Editing a nanobody against PqqD

An arginine on a loop, long, positively charged and rich in hydrogen-bond donors, is the landmark of our site on coenzyme PQQ synthesis protein D (PqqD) from Micromonosporaceae. Near it run strands bearing mostly nonpolar and aromatic side chains. All structures and binding outcomes here come from computation, not measurement.

Target sequence: MSEQQTTHRVDRARVVWRQTGQEIVVLDTVGAVYYGLDRSGALLWELLVTGTPESELVARLVRDAPVDPAQARKDVHTFLTELRRHGLLEPV

Starting nanobody: QVQLVESGGGLVRTGGSLRLSCAASGSIGSYYIMKWYRQAPGLQREWIATIVDEEFINYASSVEGRFTGSRENEETVYLYLNNLEPEDTAVYYCEVLDTSTGRTYWGQGTQVTVSS

Predicted structure:
Amino acid sequence: MSEQQTTHRVDRARVVWRQTGQEIVVLDTVGAVYYGLDRSGALLWELLVTGTPESELVARLVRDAPVDPAQARKDVHTFLTELRRHGLLEPV
Amino acid sequence: QVQLVESGGGLVRTGGSLRLSCAASGSIGSYYIMKWYRQAPGLQREWIATIVDEEFINYASSVEGRFTGSRENEETVYLYLNNLEPEDTAVYYCEVLDTSTGRTYWGQGTQVTVSS
Repeated sequence: MSEQQTTHRVDRARVVWRQTGQEIVVLDTVGAVYYGLDRSGALLWELLVTGTPESELVARLVRDAPVDPAQARKDVHTFLTELRRHGLLEPV
Repeated sequence: QVQLVESGGGLVRTGGSLRLSCAASGSIGSYYIMKWYRQAPGLQREWIATIVDEEFINYASSVEGRFTGSRENEETVYLYLNNLEPEDTAVYYCEVLDTSTGRTYWGQGTQVTVSS
């Protein structure tokens, strides 16, 4: 499965966000709901704004959060699942 | 209800600038979200900006760096169009989401024409 990675990207038409220290506040402009992203979530969000494969999100956590790779993969999977459940990412 | 009036469109040469405005009237309060869209002939309507307040603004990549939105007050939002190119020619629409009701409203549109 070497080169068929999904690009995950924030749905910029749906959400707006603001940096607050090392955290981010996201507003879903369709549901009128706010979400808070802690430091780790904010690091991942930065990549998702321009679009990124899941492997880059994992690499970012391993490098900068830092967590071990197994935990990073789990955390990224959970994070992406939650963002998609709330409709905050572009459809694939 | 809510009445939306877009204005500020016109004919401008490549490299020129325009200021569009979207004025909402009636009793919508302070809790609404304004968005700008545009539609060129034969193309689908394109989202270009969302403006909640000066700290919550987002742009489409096609216009980022050239267009700047600002909220003047609870009833009026501006979109500054700079460094205009012929491909920016379109009817520009504003949309208001009233967050208290979930209802959306559209204006009639204002024409922007960029000549070479």

Numbering is sequential along each chain, not an antibody scheme. That arginine is target R12, initially met by binder W47, N58, Y59 and E64. The binder's CDR2 loop lies across the strands, while CDR1 and CDR3 reach target T29 and A32 respectively. Each trial edits the working design, the best so far.

1. Q: What is the predicted binding outcome of V52->I in CDR2? A: A reduction. Binder V52 rests against target L27. Isoleucine adds only one carbon, but the variant cannot be placed reliably on the target, so its contacts offer no explanation. V52 stays.

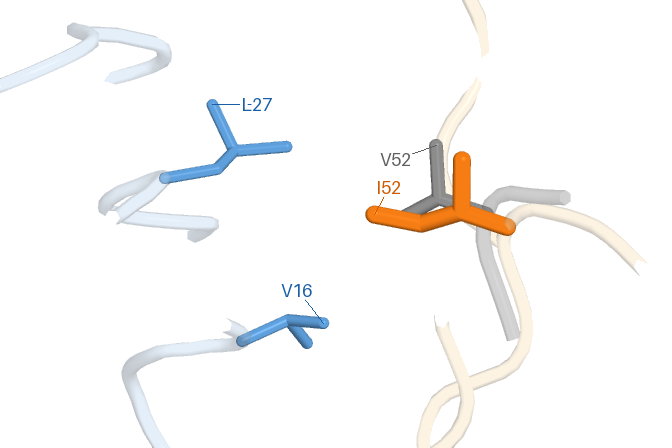
V52->I beside target V16 and L27, with the old side chain gray, the new one orange and target residues blue. Only one of the repeated predictions is pictured each time, with dashes for its possible hydrogen bonds; the description keeps to bonds found in a majority of the models.

2. Q: Is the T99->M variant, edited in CDR3, a stronger binder than the working design? A: No, it is predicted to be about equivalent. Threonine and methionine both lie against target A32. The longer side chain finds no new partner, and alanine presumably offers little more surface to cover. T99 stays.

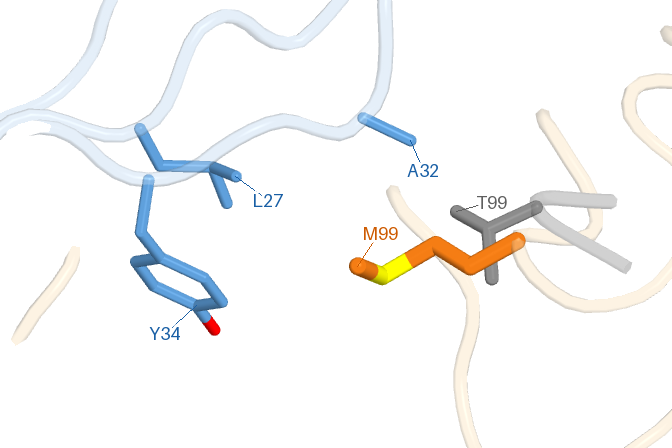
T99->M with target L27, A32 and Y34.

3. Q: The claim is that F56->M in CDR2 makes a better binder. Agree or disagree? A: Agree, it is predicted to bind better. Binder F56 spreads over target V16, W17, R18, V25 and Y34, whereas methionine keeps only V16, W17 and R18. A flexible nonpolar chain may settle onto these strands more comfortably than a rigid ring, even while touching less. The edit is kept.

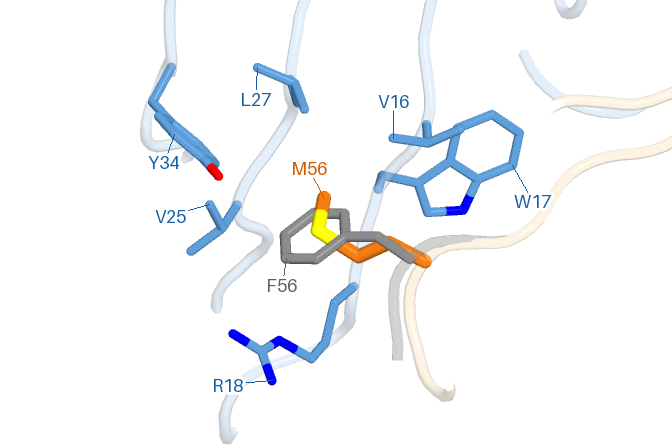
F56->M among target V16, W17, R18, V25, L27 and Y34.

4. Q: Does N58->V in CDR2 make the binder stickier? A: No, less sticky, as modelled. Binder N58 hydrogen-bonds to the target's R12 side chain and the backbone of R12 and V15, and leans on W17. Valine touches target R12, V16 and W17, but its side chain cannot hydrogen-bond. The packing apparently fails to repay what asparagine supplies, and N58 stays.

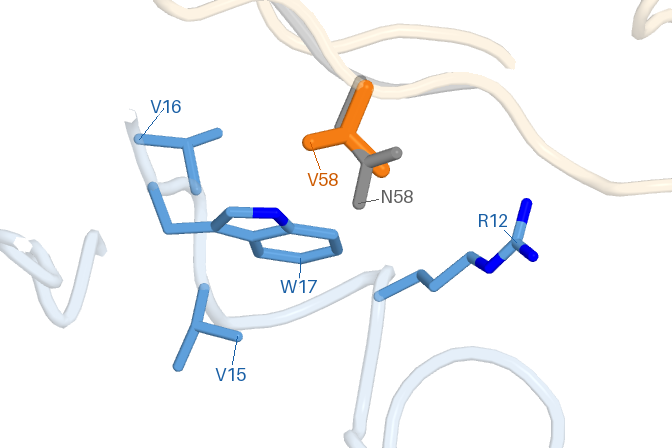
N58->V with target R12, V15, V16 and W17.

5. Q: Could you tell me whether I57->L in CDR2, with L97->K in CDR3, weakens or strengthens the grip? A: It strengthens the predicted grip. Binder residue 57 only grazes target V16 either way. Binder L97 skims target T29 and V30, while lysine hydrogen-bonds to the V30 backbone. Target L27 also trades binder V52 for M56. An amine reaching a backbone carbonyl is a plausible gain, though neither edit is tested alone. Both are kept.

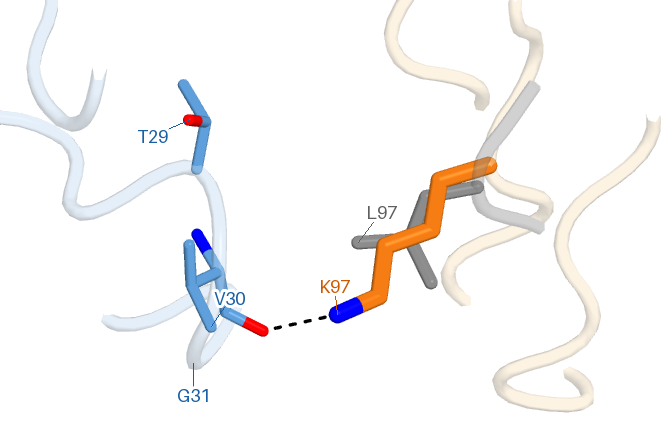
L97->K with target T29, V30 and G31.

6. Q: What happens to binding with N58->L and Y59->R, both in CDR2? A: A large predicted reduction. Leucine exchanges asparagine's hydrogen bonds for packing against target R12, V16 and W17, and binder V52 regains target L27. Binder R59 keeps the main-chain bond to target R12 but brings a like charge near it. Lost bonds, repulsion or both could be responsible. Neither edit is kept.

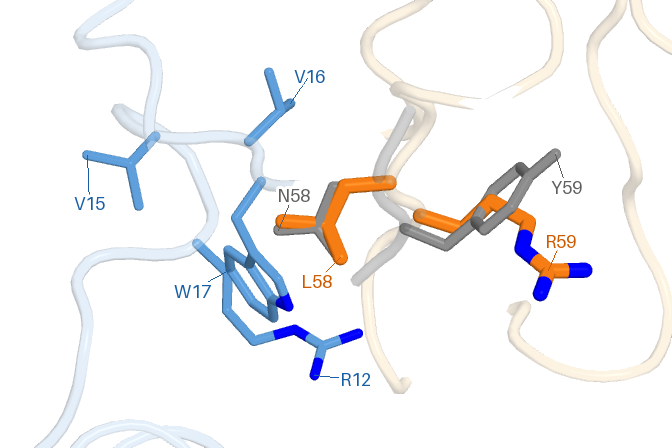
N58->L and Y59->R with target R12, V15, V16 and W17.

7. Q: Is the variant with N58->Q and, in CDR3, G102->L stronger than the working design? A: Yes, it is predicted to be stronger. Glutamine gives up the backbone bonds but still hydrogen-bonds to target R12, and presses against R12 and W17. Binder L102 brushes target V30, G31 and A32, where glycine has no lasting contact, and binder K97 now lies against V30. The gain could arise in either loop, and both edits go forward.

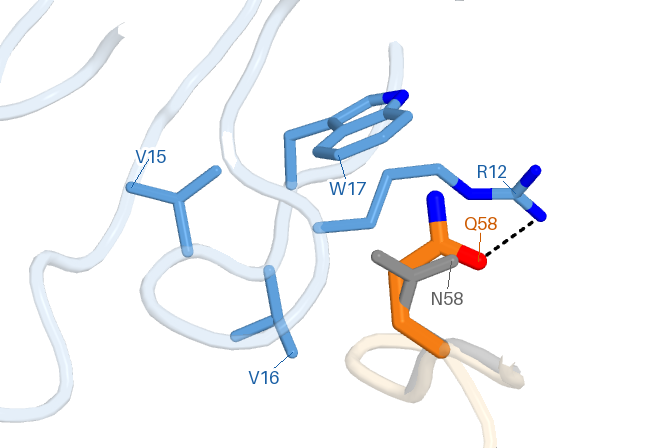
N58->Q with target R12, V15, V16 and W17.

8. Q: Suppose someone claims that R103->E in CDR3 improves binding. Do you agree? A: Disagree; predicted binding is about equal. Neither side chain holds a contact with the target, which probably explains why even a charge reversal matters so little. R103 stays.

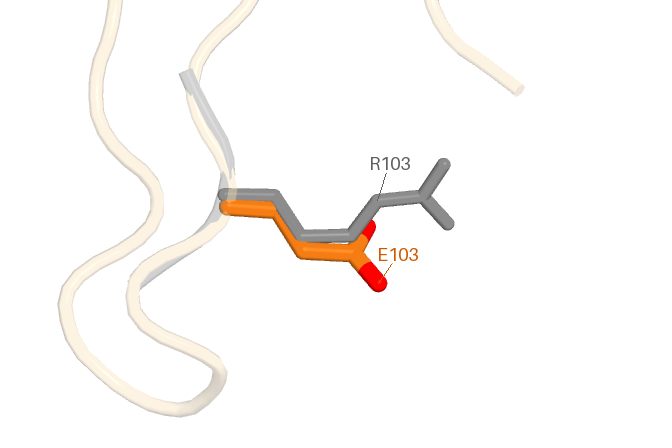
R103->E, with no target residue near enough to draw.

9. Q: Does M56->F make the binder stickier? A: No, it is predicted to be less sticky. The ring regains target V25 and Y34 but loses L27. Methionine has now come out ahead in two backgrounds, suggesting that fit matters more here than breadth of contact. M56 stays.

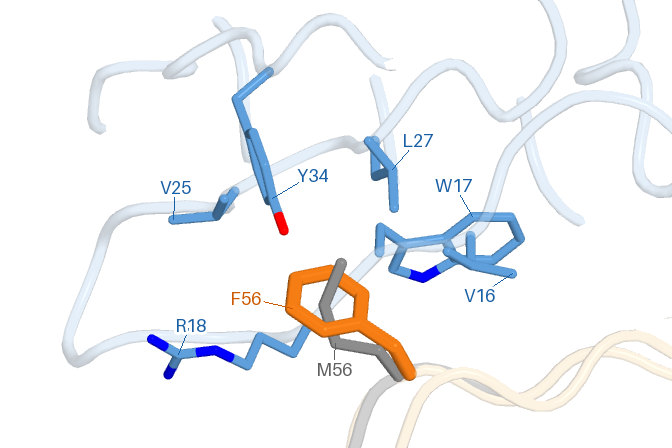
M56->F among target V16, W17, R18, V25, L27 and Y34.

10. Q: Would you say Q58->V weakens or strengthens the grip? A: Neither, the computed grip is essentially unchanged. Valine loses the hydrogen bond to target R12 and picks up target V16, which binder T50 releases. Binder K35 and K97 gain contacts with target T29, while K97 stops packing against V30. These shifts may cancel. Unlike the asparagine replaced in trial 4, glutamine also has no bonds to the target backbone to lose. Q58 stays.

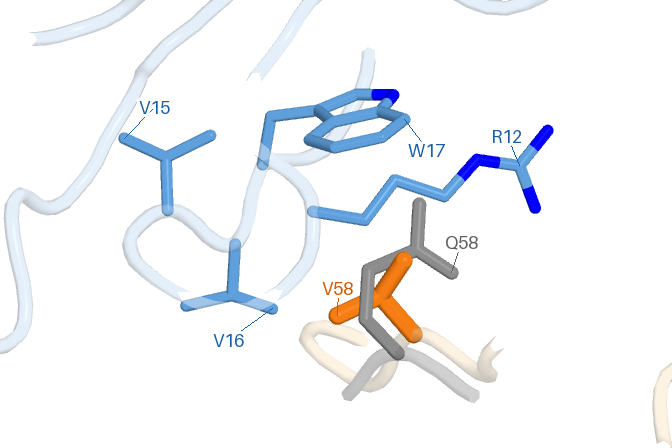
Q58->V with target R12, V15, V16 and W17.

11. Q: What is the predicted outcome of L57->F? A: No meaningful shift. Leucine and phenylalanine alike only graze target V16, so the ring seems to add bulk where the target cannot use it. L57 stays.

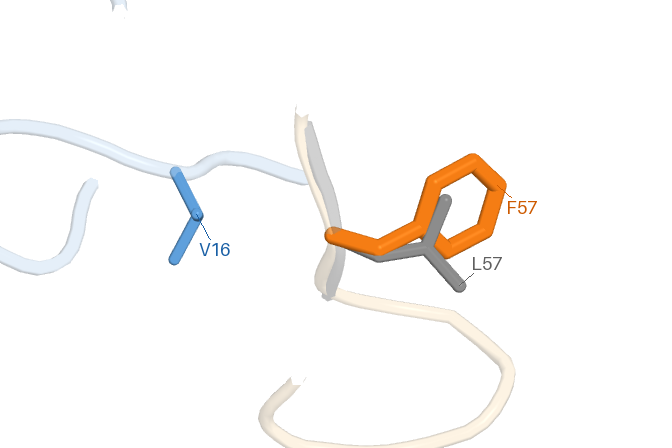
L57->F beside target V16.

12. Q: Is the Y59->H variant a stronger binder than the working design? A: No, about equivalent in the prediction. The hydrogen bond to target R12 survives, and binder M56 adds a contact with target V25. That bond comes from the binder's main chain, which probably explains why the ring can be swapped. Y59 stays.

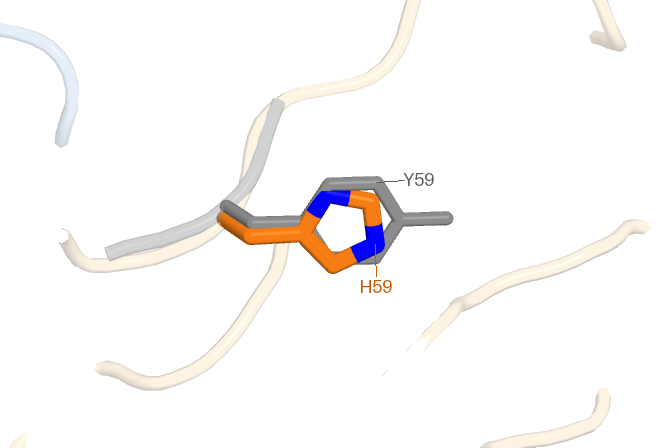
Y59->H, with no target residue near enough to draw.

13. Q: The claim is that M34->A in CDR1, with V52->F, makes a better binder. Agree or disagree? A: Agree, predicted binding is better. By now binder V52 only skims target V16 and L27, and phenylalanine reaches far enough to rest on L27. Binder M56 gains target V25, and binder K97 trades packing against target V30 for a bond to the T29 backbone. The ring may fill a nonpolar gap, but binder residue 34, without stable target contact in either form, could contribute indirectly. Both edits are kept.

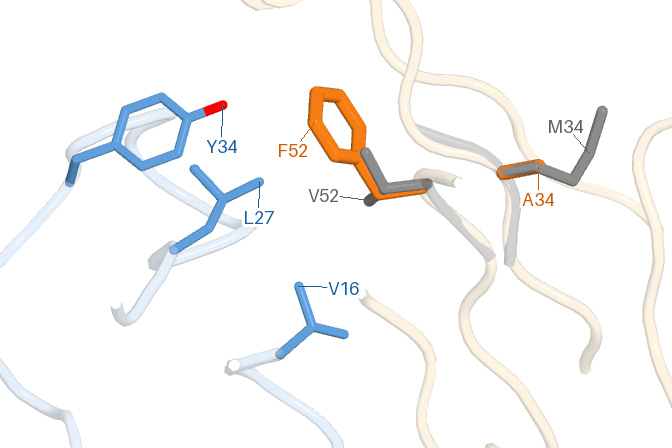
V52->F and M34->A with target V16, L27 and Y34.

14. Q: Do L57->F and Q58->K together make the binder stickier? A: No, far less sticky, as modelled. Binder Q58 hydrogen-bonds to target R12 and lies against V16 and W17, but the variant has no trustworthy placement to compare. Since L57->F alone changes little in trial 11, suspicion falls on lysine's positive charge near target R12. Neither edit is kept.

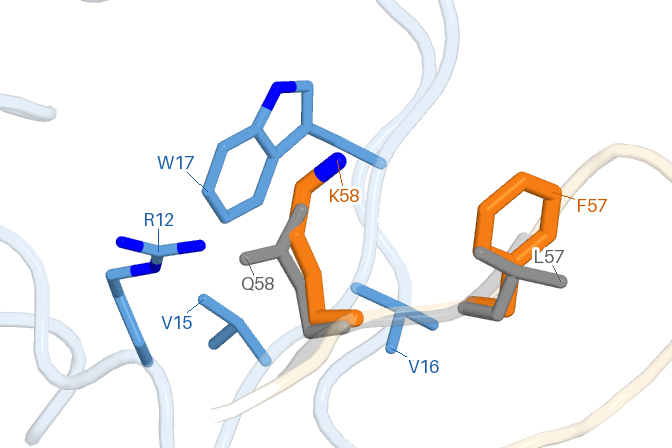
Q58->K and L57->F with target R12, V15, V16 and W17.

15. Q: Could you tell me whether I33->T with K35->Y, both in CDR1, weakens or strengthens the grip? A: It greatly weakens the predicted grip. Threonine keeps target T29 but loses L27; tyrosine bonds to target T29 but not the A13 backbone. Binder K97 loses its bonds to the target backbone, and binder T99 leaves target A32. New contacts, including a bond from binder T50 to target A13, apparently cannot compensate. The blame cannot be divided, and both edits are dropped.

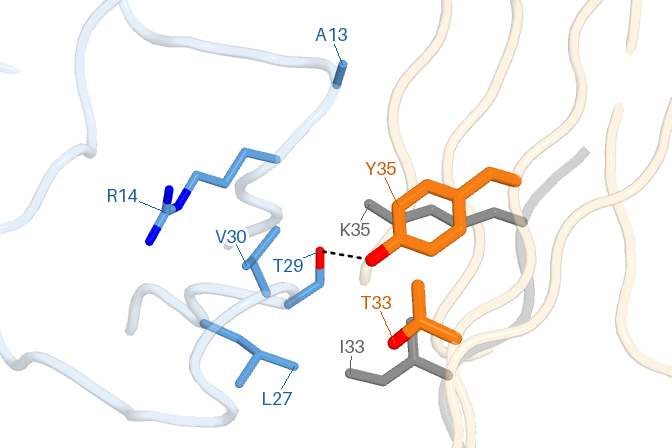
K35->Y and I33->T with target A13, R14, L27, T29 and V30.

16. Q: What is the predicted binding outcome of T99->D? A: A reduction. Threonine sits against target A32, whereas aspartate hardly reaches it, and binder K97 loses its bond to the target's T29 backbone. A carboxylate probably suits this nonpolar spot less well than uncharged threonine or methionine. T99 stays.

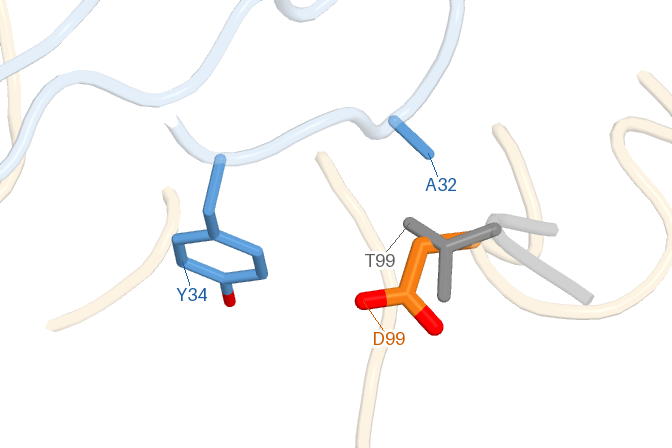
T99->D with target A32 and Y34.

The best design overall comes from trial 13 and is predicted to bind far better than the start, with a confidently modelled interface. It carries M34->A, V52->F, F56->M, I57->L, N58->Q, L97->K and G102->L.

Final sequence: QVQLVESGGGLVRTGGSLRLSCAASGSIGSYYIAKWYRQAPGLQREWIATIFDEEMLQYASSVEGRFTGSRENEETVYLYLNNLEPEDTAVYYCEVKDTSTLRTYWGQGTQVTVSS

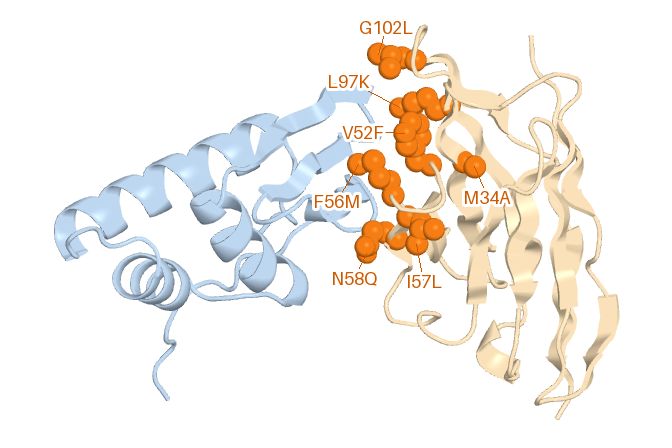
The final complex, with the target pale blue, the binder pale orange and side chains that differ from the start as orange spheres.

What, then, does this target want? Over its strands, the predictions favor nonpolar side chains that fit. Binder M56, the one gain isolated by single edits, ends up covering target V16, W17, R18, V25, L27 and Y34. Binder I33 and F52 meet target L27, with binder T50 and E55 against target V16 and R18.

At the target's loops, the predictions favor polar partners. Binder K35 bonds to target T29 and the A13 backbone, and binder K97 to the backbone of target T29 and V30. Target R12 is held by the binder's W47 ring, E64 salt bridge, Y59 main chain and Q58 amide, although valine does about as well as that glutamine. Uncharged binder T99 and L102 cover target A32 and G31.

The predictions disfavor isoleucine at binder position 52, phenylalanine at 56 and aspartate at 99. On the less certain evidence of paired edits, they also argue against adding positive charge near target R12 or replacing binder I33 and K35 together.